# A nanobody interface with TusB

The target is sulfurtransferase complex subunit TusB from a Xanthomonadales bacterium: MDSNLHLVLGSADSFDACRQFVRQGDAVLLADAGVMALAGDLTGFSSEVPLLALHADVAARGLLQRAQTLPVQLVDDAQWAELVTAHTHTLSWK

The starting nanobody, numbered sequentially rather than by an antibody scheme, is: QVQLVESGGGLVQAGGSLRLSCTASGRTSSIFYMAWFRQAPGKEREFLATVFWRDGSKYYMDSVKGRFTISRDKGKNTVYLQMDSLKPEDTAVYYCTAYLLGPRSRYYWGQGTQVTVSS

Backbone model:
């Protein structure tokens, strides 16, 4: 069974494009400018898919308080490495 | 191949406390995190809190921060949710979730436990 880690690096638009291809068993990780998706509308994103974001990137863009109101899991660099290693494929969205 | 069983729900008066438990059984060697959600009648599922398994780091939604405490016992593969200062608005079915890493990542849900807070 394939599992994709979707790395959203580019923007909130990249997240919107990404969410159309997410399937059961996948995970979405927001990083770099992709964490700006947290400032946008996450309505309708599946609760069956883990949504994660790099803590450092969220903090750097002033989004920590925003993230605490959203169903997003903040991860550190070591946890990111674990995620990449555990998934069959990593797909980047810029 | 992983089962999550919640317990500890029930009826409680406003201002009271409950402690929920969720035990993971089966092939549990790769738990990345466990988390709690709830769903009130007619509403979407709402994320509440997460605990990461390796280092015990925790995250809470603002709506429950200060009132709810998540914790885990790695030896028992169990996550807990201590709920204090309960309000009628906390009435919901509470679900445990677990995200396990491995050759195939898997995300599991429990069957839920009812919490009813009377005014």
């Amino acid at each position: 069974m394939d599992s994709n880690l979707h790395l959203v690096l580019g923007s909130a638009d990249s997240f919107d494009a990404c969410r159309q291809f997410v399937r059961q068993g996948d995970a979405v990780l927001l990083a770099d400018a992709g964490v700006m998706a947290l400032a946008g509308d996450l309505t309708g994103f599946s609760s069956e898919v883990p949504l994660l974001a790099l803590h450092a990137d969220v903090a750097a863009r002033g989004l920590l308080q925003r993230a605490q109101t959203l169903p997003v899991q903040l991860v550190d660099d070591a946890q990111w490495a674990e995620l990449v290693t555990a998934h069959t494929h990593t797909l980047s969205w810029k | 191949q992983v089962q999550l069983v919640e317990s500890g729900g029930g009826l409680v008066q406003a201002g009271g406390s409950l402690r929920l438990s969720c035990t993971a059984s089966g092939r549990t060697s790769s738990i990345f995190y466990m988390a709690w959600f709830r769903q009130a009648p007619g509403k979407e599922r709402e994320f509440l809190a997460t605990v990461f398994w390796r280092d015990g780091s925790k995250y809470y939604m603002d709506s429950v921060k200060g009132r709810f405490t998540i914790s885990r016992d790695k030896g028992k593969n169990t996550v807990y949710l201590q709920m204090d200062s309960l309000k009628p608005e906390d009435t919901a079915v509470y679900y445990c979730t677990a995200y396990l890493l491995g050759p195939r990542s898997r995300y599991y849900w429990g069957q839920g436990t009812q919490v009813t807070v009377s005014s």

Every structure and effect described here is a computed prediction, with no laboratory measurement behind it.

## The aromatic contacts and the CDR2 edge

The first mutant carries F52L and Y59L in the binder's CDR2. F52 rests on target V75 and Q79, while Y59 lies against target L74 and hydrogen-bonds to its backbone. The pair is predicted to impair binding, and the starting nanobody remains the parent sequence. No reliable pose emerges. Leucine offers neither a broad ring nor a hydroxyl, and either loss could matter.

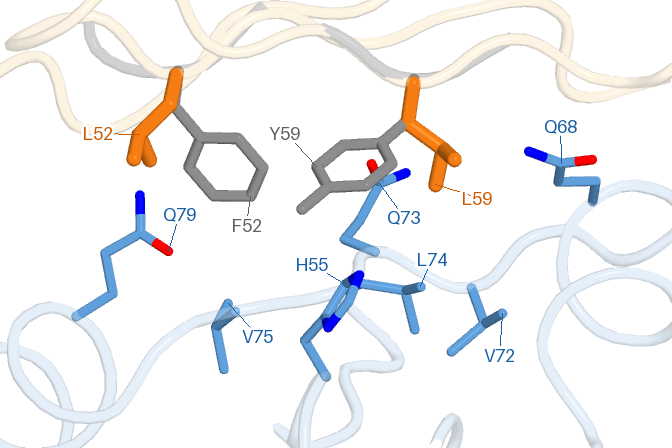
F52L and Y59L overlaid on the parent pose near target L74, V75 and Q79, with old side chains gray, new ones orange and target residues blue. Dashes in these pictures mark polar contacts in a single prediction; the text counts only contacts that most of the models share.

F32Q, L101V and Y107Q alter CDR1 and CDR3. F32 meets target helix residues Q79, E82 and L83, L101 touches target E82 and A86, and Y107 covers target E48 and P50. These edits are predicted to impair binding and are dropped. The complex is too uncertain to show why, though reduced nonpolar cover of the helix is a possibility.

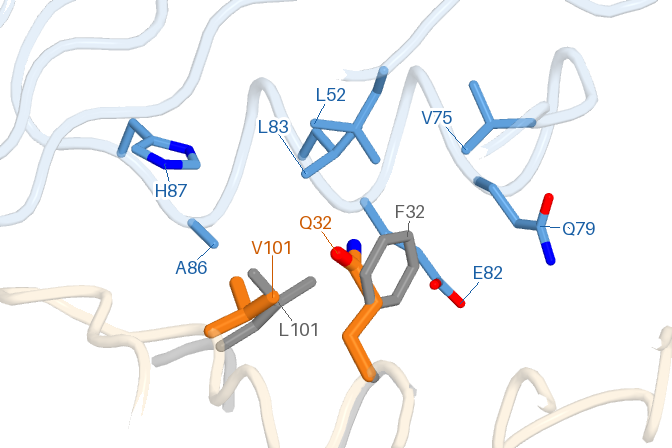
F32Q and L101V overlaid on the parent pose beside target Q79, E82, L83 and A86.

S30N changes a CDR1 residue with no lasting target contact, and R54N replaces a CDR2 arginine that forms a salt bridge with target E82. Together they are predicted to improve binding, and both enter the parent sequence.

N30 still has no steady partner, and N54 only grazes target E82. Elsewhere, binder F37 meets target P71, S57 hydrogen-bonds to target Q79, and Y59 reaches target H55. Binder R45 loses its salt bridge to target E48, and F47 leaves target P71 and Q73. A shorter residue at 54 may let CDR2 settle more closely, although neither edit is tested alone.

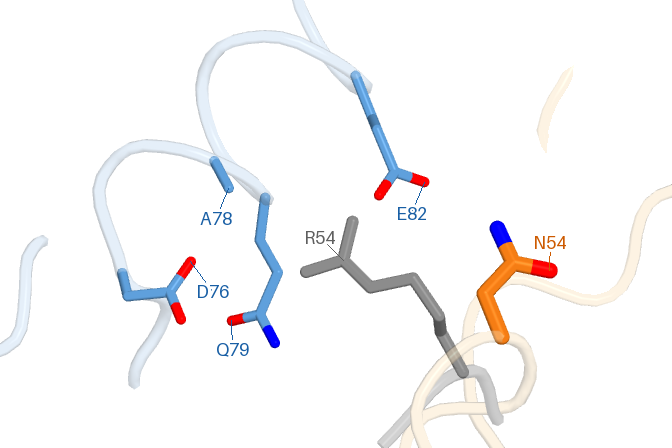
R54N beside target D76, Q79 and E82.

## The central face and CDR3

The next mutant pairs F52M with R104N. In the new parent sequence, F52 contacts target Q73, V75 and Q79, and R104 lies against target M1. The combination is predicted to impair binding and is not kept. N104 still touches target M1, but M52 misses target V75, and the recently gained contacts of binder F37, S57 and Y59 give way to others. Flexible methionine may support CDR2 less well than a ring does.

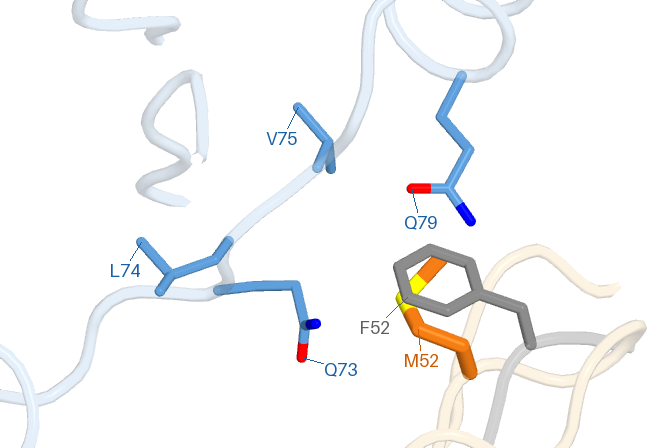
F52M among target Q73, V75 and Q79.

Y99W and S105N edit two CDR3 residues that hydrogen-bond to target H87, with Y99 also resting on target P50, L52 and L83. This mutant is predicted to impair binding severely and is discarded. It cannot be placed with confidence. Tryptophan is bulkier and lacks the hydroxyl, so it may fit the tyrosine's site poorly, but S105N could contribute.

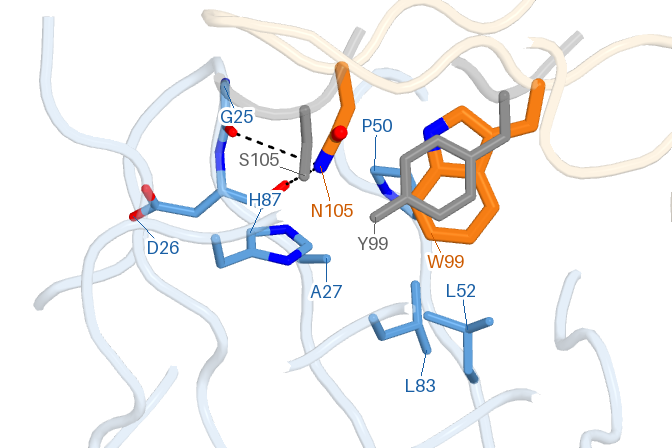
Y99W and S105N near target P50, L52, L83 and H87.

Y33F, F52M and Y107Q span all three binder loops. Y33 touches target Q73, F52 covers target Q73, V75 and Q79, and Y107 meets target E48 and P50. The set is predicted to impair binding greatly, leaving the parent sequence unchanged. With no dependable pose, this mutant alone cannot show which edit is responsible.

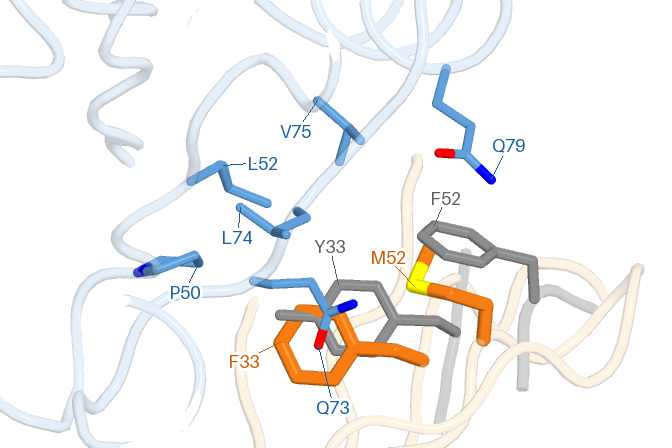
F52M and Y33F around target Q73, V75 and Q79.

S57V, P103I and S105P each replace a hydrogen-bonding residue: S57 bonds to target Q79, the P103 backbone to target S3, and S105 to target H87. The edits are predicted to impair binding and are set aside. V57 has no stable contact, I103 brushes target A86, and P105 leans on target A86 and H87. The added nonpolar contact apparently fails to repay the lost bonds.

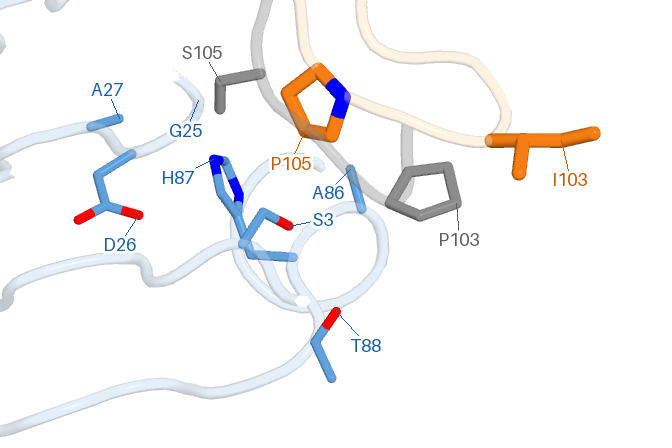
S105P and P103I near target S3, A86 and H87.

Another mutant combines Y59W, Y99R and G102Y. Y59 lies on target H55 and L74, Y99 joins target P50, L52, L83 and H87, and G102 skims target S3 and A86. Predicted to impair binding sharply, these edits go no further. No trustworthy pose results. Placing arginine's charge against a largely nonpolar patch is one plausible cost, and crowding by the new rings is another.

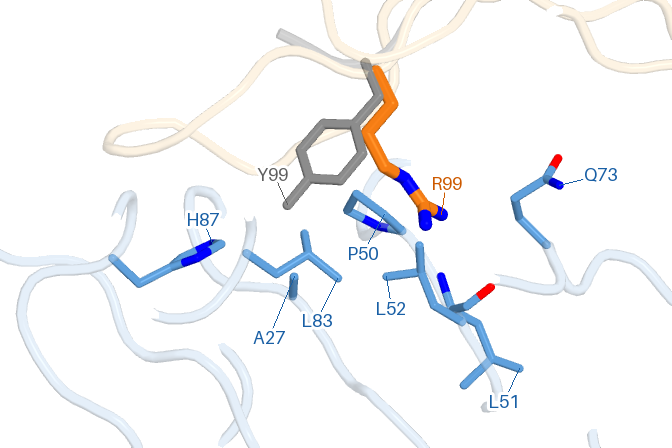
Y99R overlaid on the parent pose among target P50, L52, L83 and H87.

Y33F alone removes just the hydroxyl from the CDR1 ring that touches target Q73. It is predicted to impair binding severely and is not adopted here. The pose becomes uncertain, and the contacts offer no explanation, since Y33 shows no hydrogen bond to the target. In this parent sequence, the edit could by itself account for the result of the earlier Y33F, F52M and Y107Q mutant.

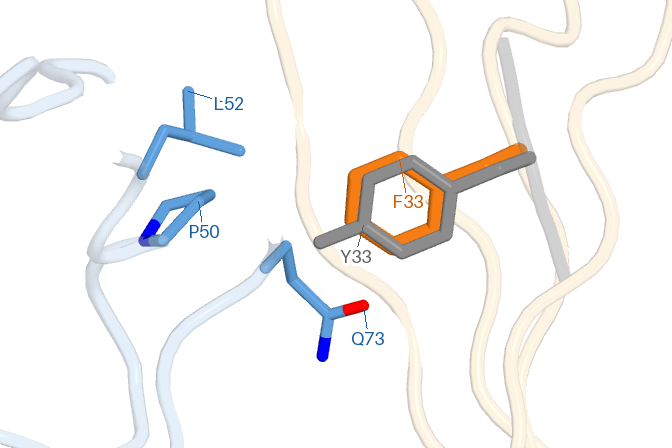
Y33F beside target P50, L52 and Q73.

F52I puts a branched side chain where the ring meets target Q73, V75 and Q79, while S105Y enlarges the serine bonded to target H87. The pair is predicted to impair binding, so the parent sequence stands. I52 retains only target Q73, and Y105 finds no lasting partner. Binder S57 also loses target Q79, and Y59 loses target H55, as in the F52M and R104N mutant. This suggests that F52 helps position its neighbors.

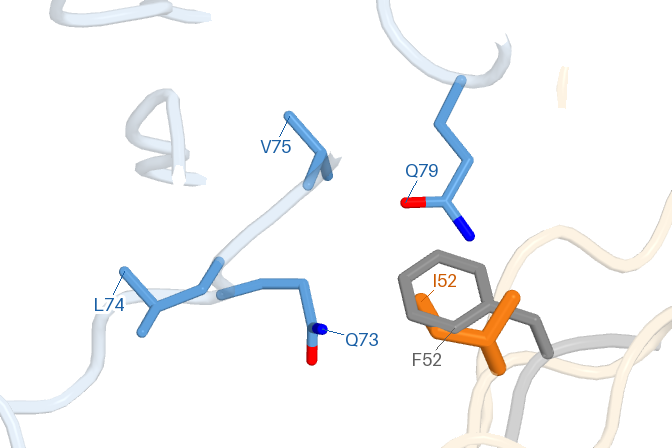
F52I near target Q73, V75 and Q79.

## The CDR3 tip and flank

G102T adds a side chain where the binder only skims target S3 and A86. This single edit is predicted to impair binding and is dropped. T102 keeps just a glancing contact with target A86. Threonine may restrict a turn that glycine makes easily, while offering little in return.

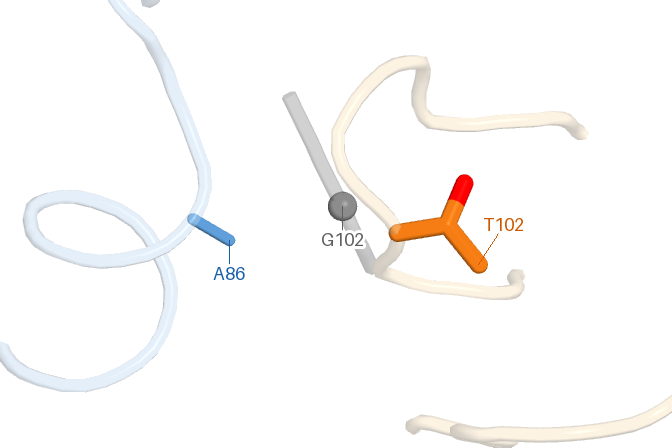
G102T beside target A86.

F52L removes the ring facing target Q73, V75 and Q79, and Y107F takes the hydroxyl from the ring on target E48 and P50. Together they are predicted to impair binding greatly, and neither is retained. The binder has no well-defined placement. Both mutants containing F52L behave this way, which casts suspicion on it without isolating it.

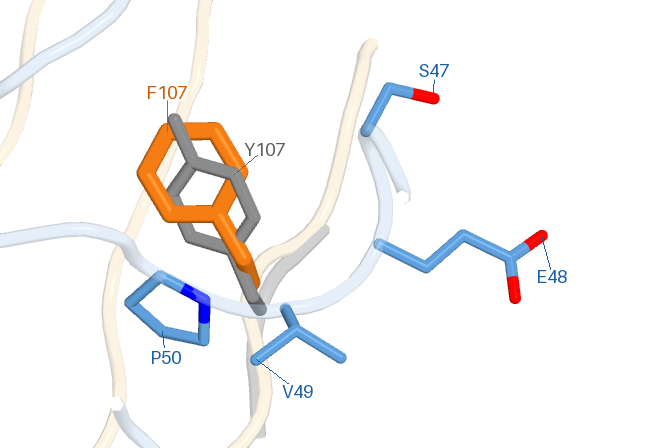
Y107F overlaid on the parent pose by target E48, V49 and P50.

G102R, S105Q and Y107R bring long polar side chains into CDR3. They replace the glycine near target S3 and A86, the serine bonded to target H87, and the tyrosine on target E48 and P50. The combination is predicted to impair binding strongly and is discarded. No reliable pose shows a salt bridge to target E48, and the added bulk or charge may disturb the loop.

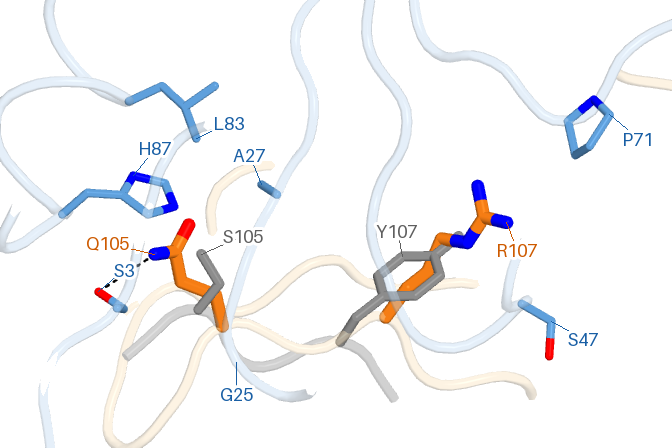
S105Q and Y107R with target S3, G25, S47 and H87.

L101N and R104N substitute small amides for the residues resting on target A86 and M1, respectively. The edits are predicted to impair binding severely and are not carried forward. The pose is unresolved. Because N104 keeps its contact in an earlier mutant, losing the nonpolar leucine seems the likelier cause.

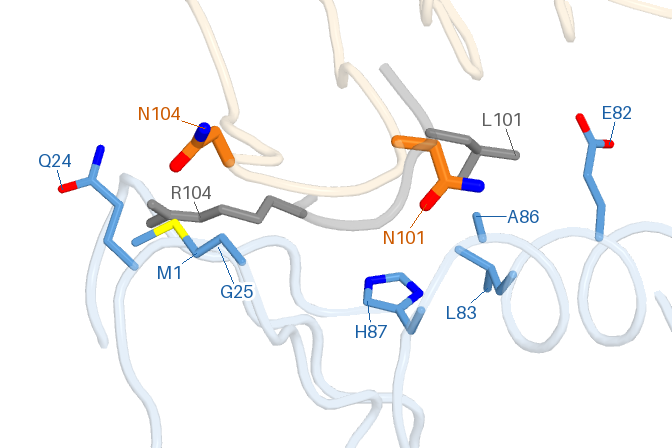
L101N and R104N near target M1, E82 and A86.

P103N and R104L change the proline whose backbone bonds to target S3 and the arginine against target M1. This pair is predicted to impair binding and is left behind. Both local contacts survive, and L104 also reaches target G25. However, binder Y99 and W109 lose hydrogen bonds to target H87 and the S47 backbone, respectively, and Y107 leaves target E48. Changes at the tip may therefore unsettle the rest of the loop.

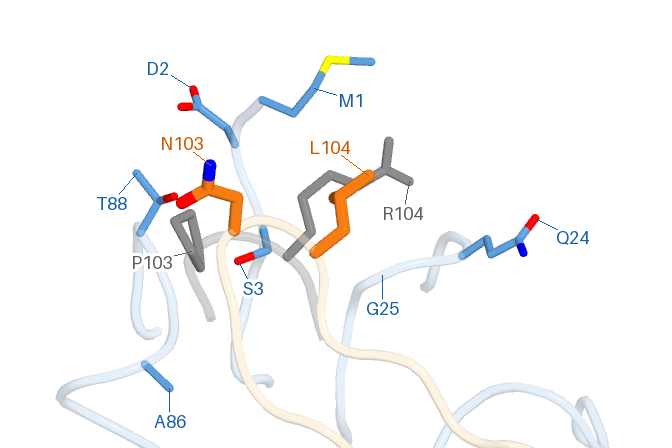
R104L and P103N beside target M1, S3 and G25.

Y107Q alone exchanges the ring on target E48 and P50 for a flexible amide. It is predicted to improve binding greatly and joins the parent sequence. Q107 keeps both contacts and adds a backbone-to-backbone hydrogen bond with target E48. Binder R106 gains a salt bridge to that glutamate, and W109 reaches target P71, while the bonds from binder P103 and S105 are lost.

The slimmer side chain may let the two backbones approach each other. Earlier mutants containing Y107Q show how companion edits can hide a favorable one.

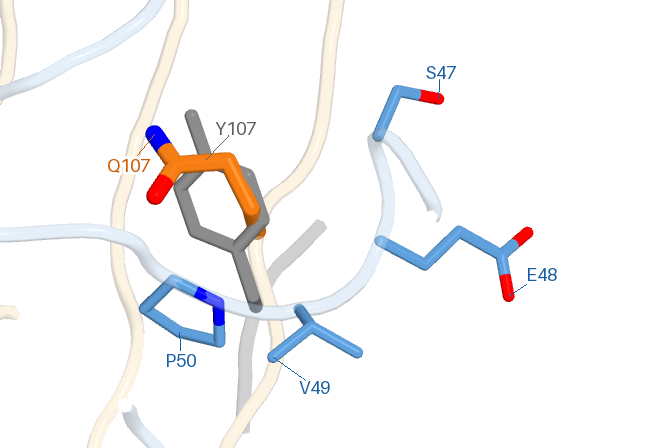
Y107Q along target S47, E48, V49 and P50.

## Across the binding loops

Y33F, D55S and Q107Y come together in the next mutant. Y33 touches target Q73, D55 has no steady partner, and Q107 rests on target E48 and P50 while bonding to the E48 backbone. The edits are predicted to improve binding, and all are kept.

The pose shifts. F33 spreads over target P50, L52 and Q73, S55 hydrogen-bonds to target E82, and Y107 covers target E48, V49 and P50 without the backbone bond. Binder F32 trades target Q79 for A86, and F47 moves from target Q68 to Q73 and L74.

This sequence differs from the lone Y33F mutant only by D55S, so serine makes the difference in that background. Removing a negative charge near target D76 and E82 plausibly permits a pose in which F33 finds nonpolar partners.

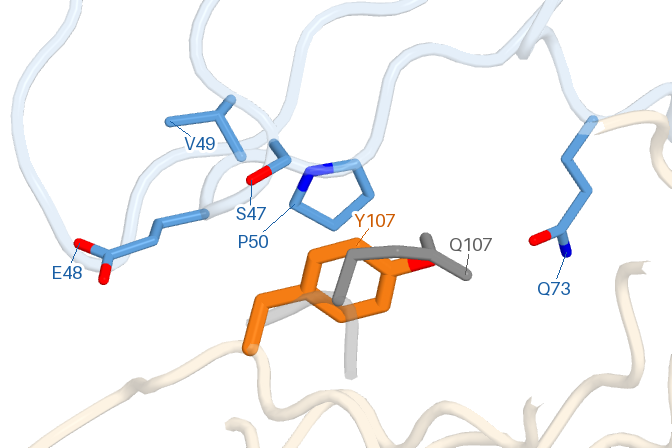
Q107Y beside target E48, V49 and P50.

## The whole interface

The best design carries S30N, Y33F, R54N and D55S, which together are predicted to improve binding greatly over the start: QVQLVESGGGLVQAGGSLRLSCTASGRTSNIFFMAWFRQAPGKEREFLATVFWNSGSKYYMDSVKGRFTISRDKGKNTVYLQMDSLKPEDTAVYYCTAYLLGPRSRYYWGQGTQVTVSS

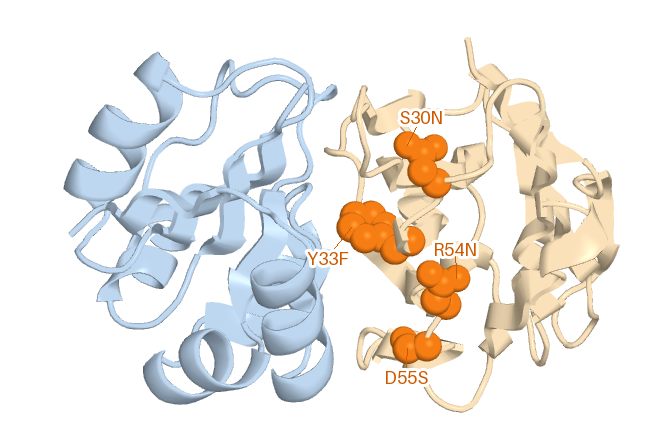
The final complex, with the target pale blue, the binder pale orange and side chains that differ from the start as orange spheres.

The predictions favor a broad aromatic face against TusB. Binder F32 and F52 cover the target helix around E82 and L83, while F33, F47 and Y59 line the target strand around Q73 and L74. Binder Y99 combines a ring against target P50 with a hydrogen bond to target H87, and nonpolar L101 covers target A86.

Around this face, they favor small, uncharged residues: asparagine at binder position 54, hydrogen-bonding serines at 55, 57 and 105, and glycine at 102. Positions 33 and 107 depend on context. Glutamine is preferred at 107 alongside Y33 and D55, whereas the best design pairs Y107 with F33 and S55.

The predictions argue against F33 while D55 remains. On the less direct evidence of combined edits, they also discourage removing the ring at 52, replacing Y99, making 101 polar or enlarging S105.